# Minibinder variants against an HxlR-family transcriptional regulator from Gammaproteobacteria

Target sequence: MSVFSEPAEVKKNVLATRLRNGETFDATCPSRRLLSHLTSRWGTLTLITLLDGTHRFGELKRKMGGINERMLIKTLKELESTSLVHRKVYPVLPPHTEYALTAQGREAAAHIERLTDWISNHIDGT

Starting binder sequence: DDAGLTPEQRALLDSFRAGMRFLADNPGKTPDDFEDAQPDEESREIAMIAKALMFAYLWLRGNQ

Predicted complex (target, then binder):
Amino acid sequence: MSVFSEPAEVKKNVLATRLRNGETFDATCPSRRLLSHLTSRWGTLTLITLLDGTHRFGELKRKMGGINERMLIKTLKELESTSLVHRKVYPVLPPHTEYALTAQGREAAAHIERLTDWISNHIDGT
Amino acid sequence: DDAGLTPEQRALLDSFRAGMRFLADNPGKTPDDFEDAQPDEESREIAMIAKALMFAYLWLRGNQ
């Protein structure tokens, strides 16, 4: 970690809590970026949808009703950049692209699904 | 209501319930708005996770 400028030091002091004590917990750190994408509306829903298996872009867009094409492209690029989703390009004519969870993405998505089930049981059971 | 729950589990459940109430009280608002409305960083960090679960919960119920 290189020497930070005054703005970066100030952000660290404001954003970093004593409970975290992390030197890398700013808006640009890899762990924070990963969490941000994982917990975004379309990031979360894409991960859950891909638990059912590999999907083409159009299949995802249809299943995730309400997302527009531009937003789905952005979401998939973000999830690829954090190694949660893998993009497969098939060398056929016409070529097509499929998206699947990586091992890391499957773990994350499974945790989200289990937490959602747990909360549902506590909401519905009370 | 919190019998057998860890403090972390209780905090997450409380945040989720507050988030769902927030949506009911504020038509047109989203779980992202709930996160942004939290009064301090600790509450906001818990709400970050809760909002993801709110999106997942609502989506799953809407598809059943």

All structures and binding outcomes described here are computational predictions, and none was measured.

## 1. F55Y

F55Y scored above the starting design and became the template. Both rings lay against target R41, so the added hydroxyl preserved an aromatic contact with the arginine. Elsewhere, binder K51 traded packing against target T39 for a hydrogen bond to its backbone, and binder L60 settled against target T116. These adjustments may account for the gain.

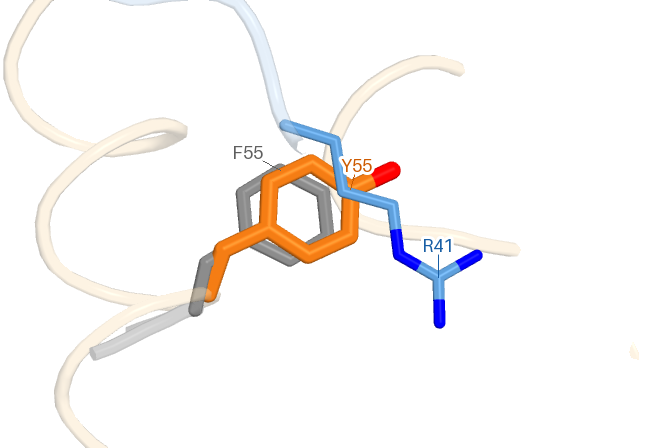
F55Y beside target R41, with the old side chain in gray, the new one in orange and the target residue in blue. Each close-up shows one of several predicted models, with close polar atoms joined by dashes; the description keeps to bonds found in a majority of the models.

## 2. F16Y and Y57M

Predicted binding was far weaker with F16Y and Y57M. In the template, F16 on helix 1 rested against target I119 and I123, and Y57 on helix 3 against target S120. The variant could not be placed reliably. A hydroxyl facing isoleucines and the loss of the ring at 57 are both plausible costs.

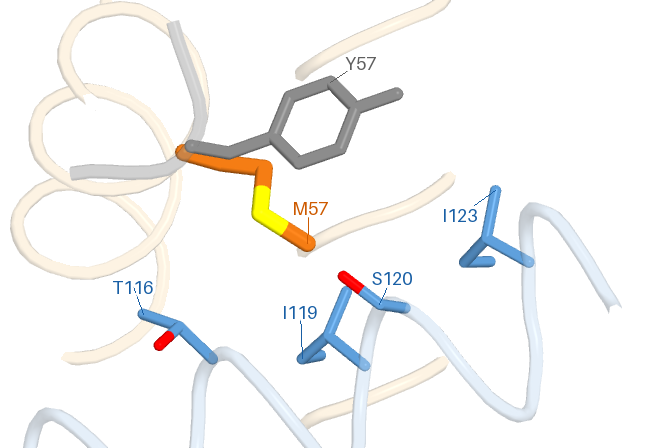
Y57M with target T116, I119, S120 and I123.

## 3. F16V

F16V scored below the template and gave no dependable bound structure. Valine is hydrophobic but much shorter than phenylalanine, so it probably could not cover target I119 and I123 as the ring had.

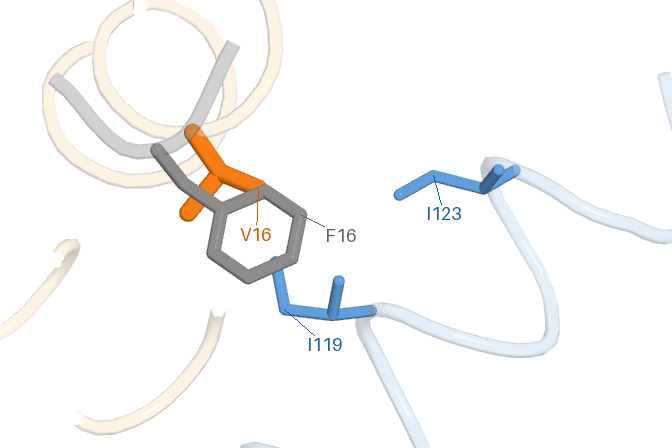
F16V with target I119 and I123.

## 4. L5H

The calculation disfavored L5H. Binder L5, in the N-terminal loop, had only grazed target W118 and H122, and the variant's position on the target was uncertain. Leucine may suit that aromatic patch better than the more polar histidine, though so light a contact is thin evidence.

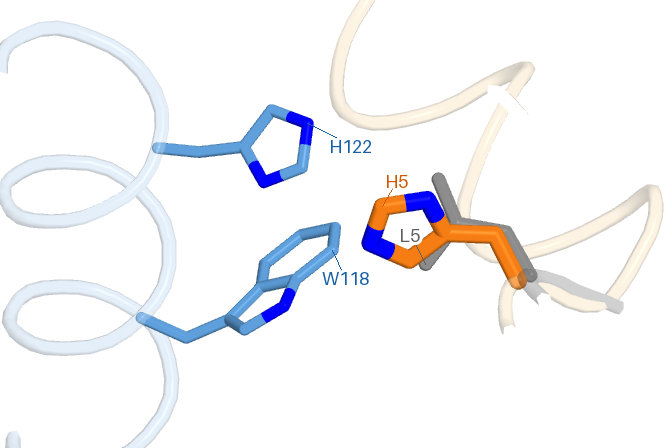
L5H with target W118 and H122.

## 5. D1Y

The predicted effect of D1Y was strongly negative, and no reliable complex emerged. The binder's first residue had made a backbone hydrogen bond with target H122. Tyrosine could in principle do the same, so the contacts do not explain the drop.

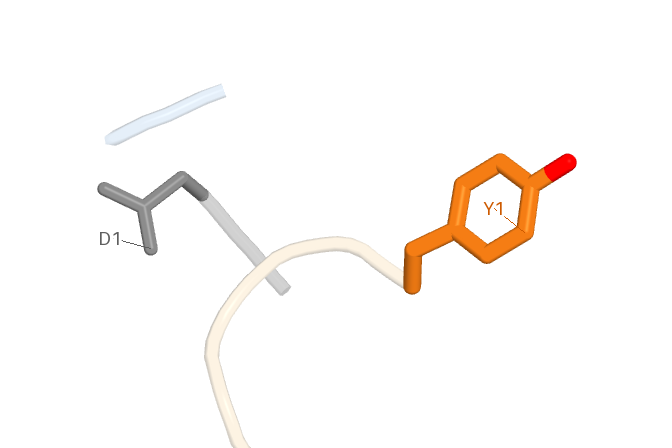
D1Y laid onto the template's pose, with no target residue near enough to draw.

## 6. D32E and L53P

Together, D32E and L53P weakened predicted binding. On binder helix 2, residue 32 stayed peripheral, brushing target T39 and S40 as well as R41. On helix 3, P53 kept leucine's contacts with target L115 and I119 and added T116. Some packing was gained elsewhere, but binder E8 lost its salt bridge to target R20, and target T39 lost its packing with binder M48 and its hydrogen bond from K51. Proline may have strained the helix, though it was not tested alone.

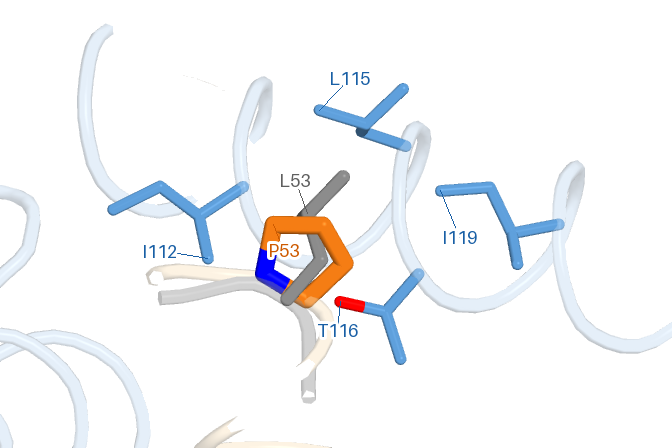
L53P with target I112, L115, T116 and I119.

## 7. E45L and Y55F

E45L with the reversion Y55F scored about level with the template, which was retained. On binder helix 3, E45 had skimmed target L19, F25 and R32, whereas leucine packed against L15 and L19. Binder F55 met target S40 and R41. Meanwhile, binder E8, M48 and I49 lost their respective contacts with target R20, T39 and L15. Gains and losses may have cancelled.

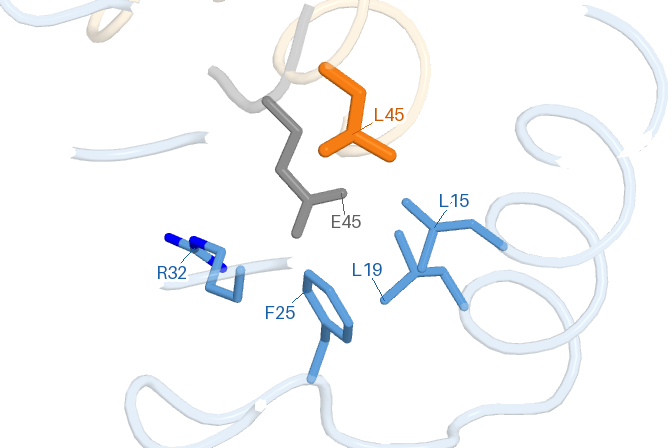
E45L with target L15, L19, F25 and R32.

## 8. M48H and K51Q

The combination of M48H and K51Q was heavily disfavored, leaving the binding mode unresolved. On the template's helix 3, M48 had packed against target L35 and T39, while K51 hydrogen-bonded to the T39 backbone. A polar ring may fit poorly in methionine's place, and glutamine may lack lysine's reach, but their effects could not be separated.

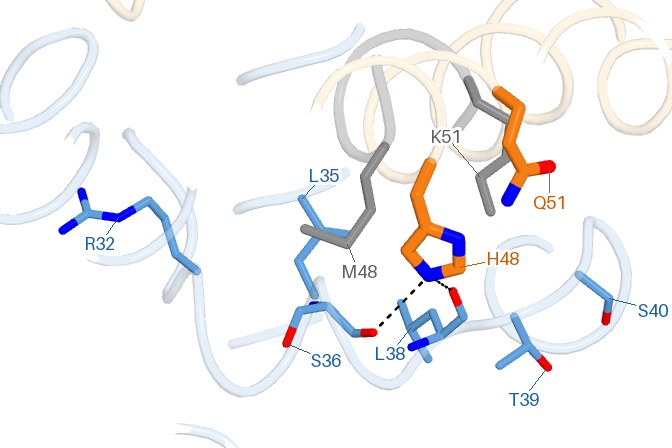
M48H and K51Q with target R32, L35, S36, L38, T39 and S40.

## 9. L13A and I49E

The variant carrying L13A and I49E scored far below the template and had no trustworthy placement. Binder L13 on helix 1 had leaned on target H122, and I49 on helix 3 on target L15. Alanine removes most of a hydrophobic side chain, and glutamate brings charge toward a leucine. Either could have been responsible.

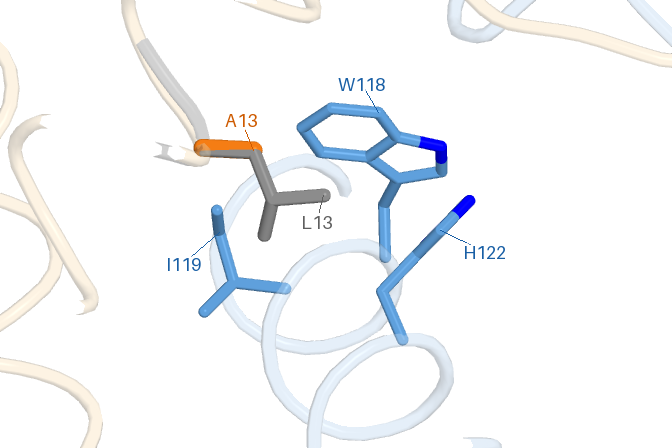
L13A laid onto the template's pose, with target W118, I119 and H122.

## 10. A56G

A56G made predicted binding much weaker, with no convincing bound arrangement. The methyl group of binder A56, on helix 3, had sat against target T116. Glycine has no side chain to offer there and probably also loosened the helix.

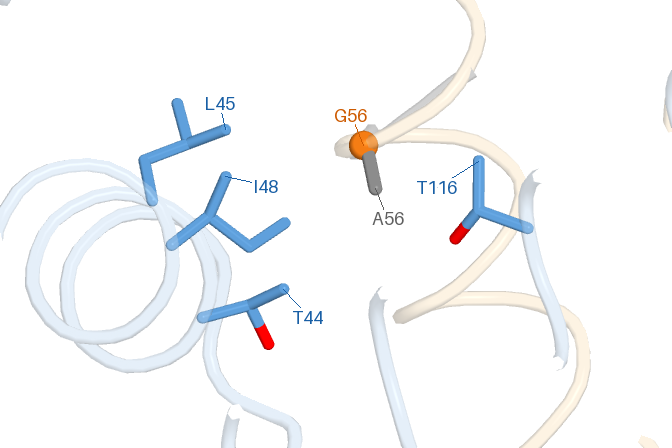
A56G with target T44, L45, I48 and T116.

## 11. E45F

E45F had a negative predicted effect. The ring packed against target L19, F25, R32 and L35, where glutamate had made only glancing contact. However, binder I49 parted from target L15 and binder L60 from target T116. Accommodating the ring may have compromised the fit along the rest of helix 3.

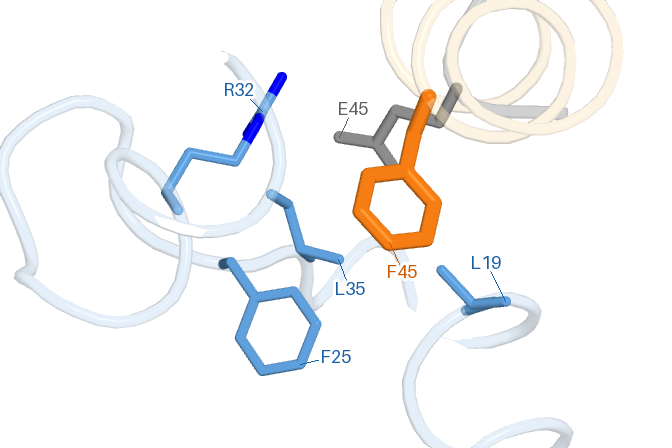
E45F with target L19, F25, R32 and L35.

## 12. M48Y

M48Y scored far below the template, and its contacts could not be assigned with confidence. Methionine can bend to fit against target L35 and T39, whereas tyrosine was probably too bulky and rigid. The earlier variant containing M48H was consistent with a poor fit for rings here.

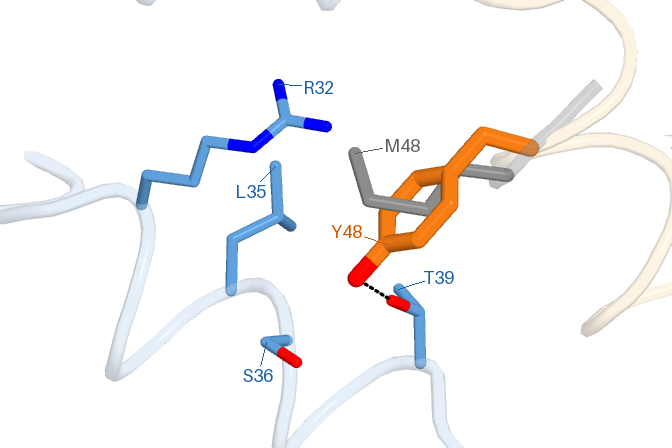
M48Y with target R32, L35, S36 and T39.

## 13. R17E

The calculation strongly disfavored R17E and found no reliable pose. Binder R17 on helix 1 had lain against target I123. Glutamate is shorter and oppositely charged, so lost packing or altered electrostatics could have contributed, although that contact alone hardly explains so large a drop.

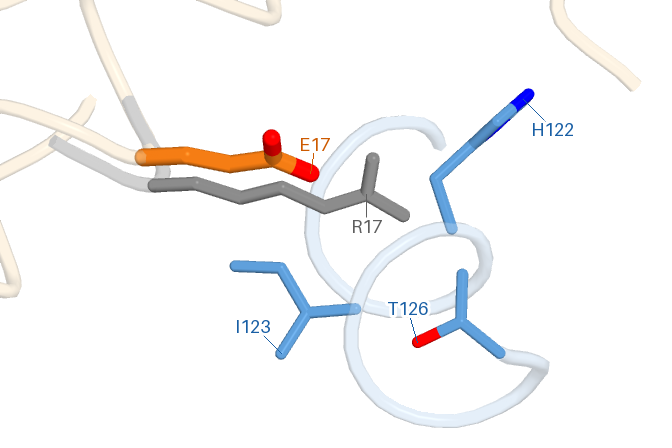
R17E with target H122, I123 and T126.

## 14. A56V

Predicted binding was stronger with A56V, which joined F55Y in the template. Valine kept alanine's contact with target T116 and also reached T44 and I48, although binder L60 eased away from T116. Together with the glycine result, this suggests a recess between target helices that a small branched side chain fills more completely.

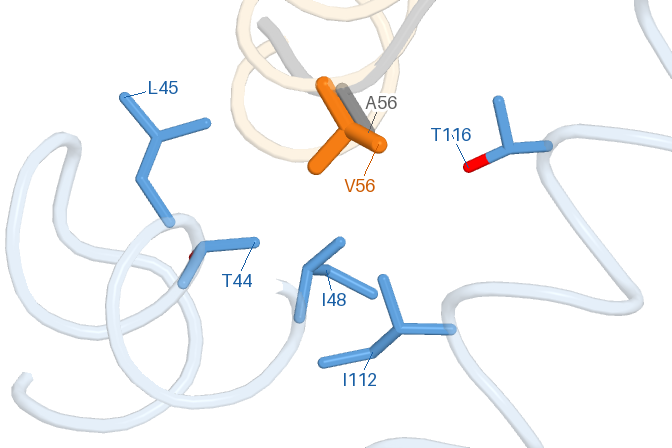
A56V with target T44, L45, I48, I112 and T116.

## 15. Y55D

Y55D had a large negative predicted effect, and the complex was poorly defined. Binder Y55 had rested against target R41. Although aspartate could pair with arginine, the result suggests that this site depends more on a broad aromatic surface than on an opposite charge.

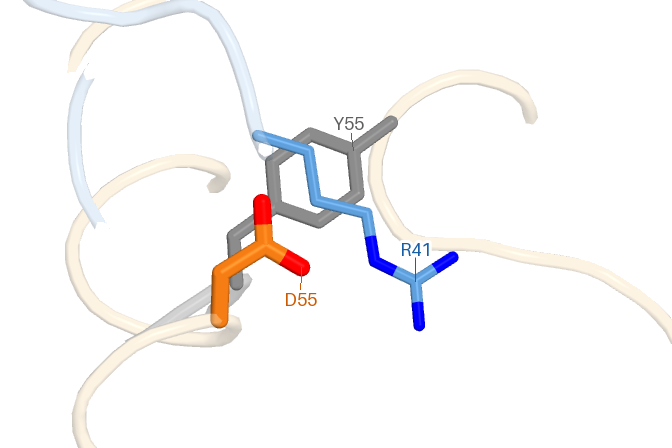
Y55D with target R41.

## 16. M48Y

On the template now containing V56, M48Y again gave far weaker predicted binding and no dependable structure. The added packing at 56 apparently did not compensate for replacing methionine against target L35 and T39.

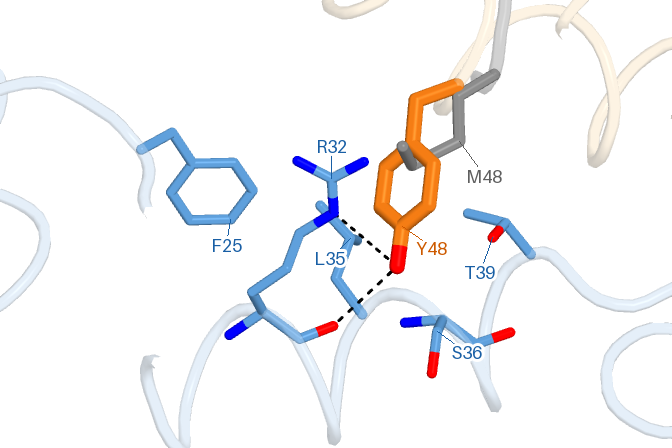
M48Y with target F25, R32, L35, S36 and T39.

## 17. D2E and L60R

The calculation favored D2E with L60R, and both entered the template. Binder loop residue 2 only brushed target H122 before and after. Near the end of helix 3, L60 had scarcely reached target T116, whereas arginine packed against it and formed salt bridges with target E113 and D117. This charge pairing is the likelier source of the gain, but the pose also shifted and neither mutation was tested alone.

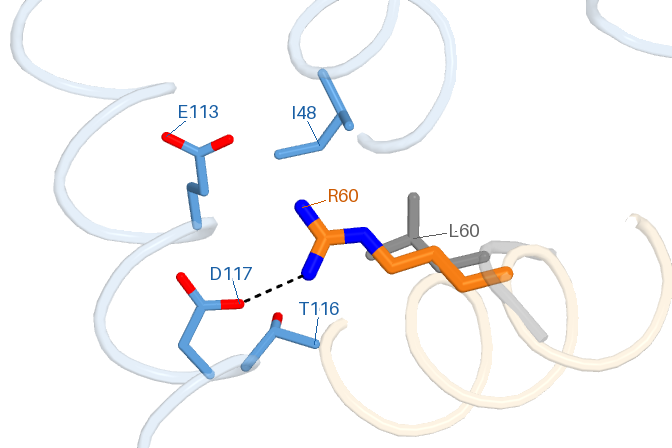
L60R with target I48, E113, T116 and D117.

## 18. I46T

I46T left predicted binding essentially unchanged and was not carried forward. Neither side chain at this helix 3 position held a consistent target contact, which may explain the tolerance. The pose shifted, and binder A52 gained packing against target T44 without evident benefit.

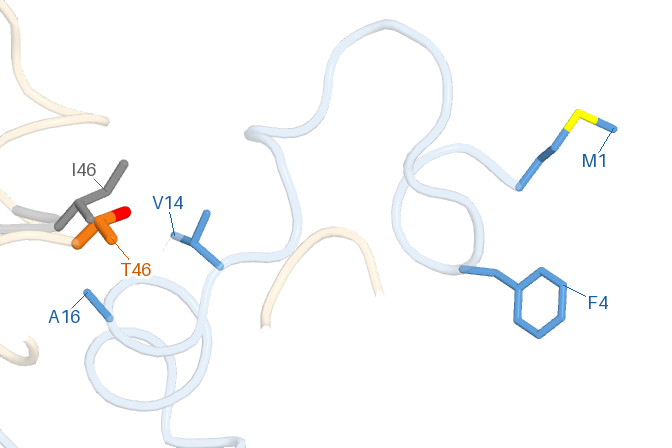
I46T with target M1, F4, V14 and A16.

## The final design and what the target wants

Variant 17 was the best overall. It carried D2E, F55Y, A56V and L60R and scored far above the starting design, with a confidently predicted interface.

Final binder sequence: DEAGLTPEQRALLDSFRAGMRFLADNPGKTPDDFEDAQPDEESREIAMIAKALMYVYLWRRGNQ

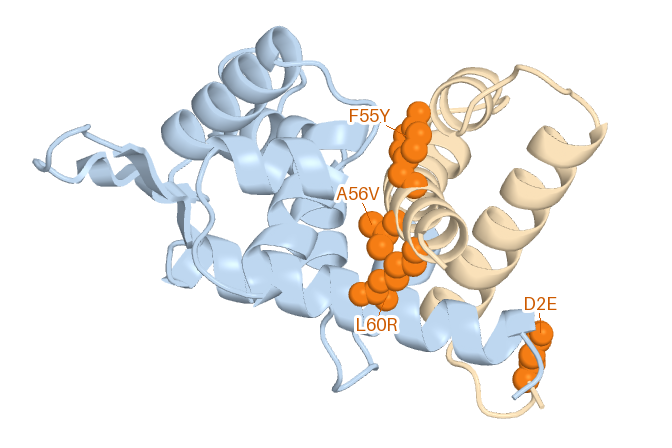
The final complex, with the target in pale blue, the binder in pale orange and side chains that differ from the start as orange spheres.

The predictions favor an interface built mainly on binder helix 3: flexible methionine at 48 against target L35 and T39, an aromatic at 55, preferably tyrosine, against R41, and valine at 56 among T44, I48 and T116. Arginine at 60 probably suits the target's acidic E113 and D117. Binder I49, K51, L53 and Y57 also contacted the target but were changed only in pairs. Never varied were binder A52 against target T39, W59 against L45, and R61 in a salt bridge with D124.

On binder helix 1 and the preceding loop, the predictions favor phenylalanine at 16 against target I119 and I123, arginine at 17 against I123, and leucine at 5, and probably 13, against W118. They also favor keeping D1 over tyrosine, for unclear reasons.

They disfavor rings at binder positions 45 and 48, valine at 16, glycine at 56, and acids at 17 or 55. Proline at 53 and glutamate at 49 are suspect on paired evidence only.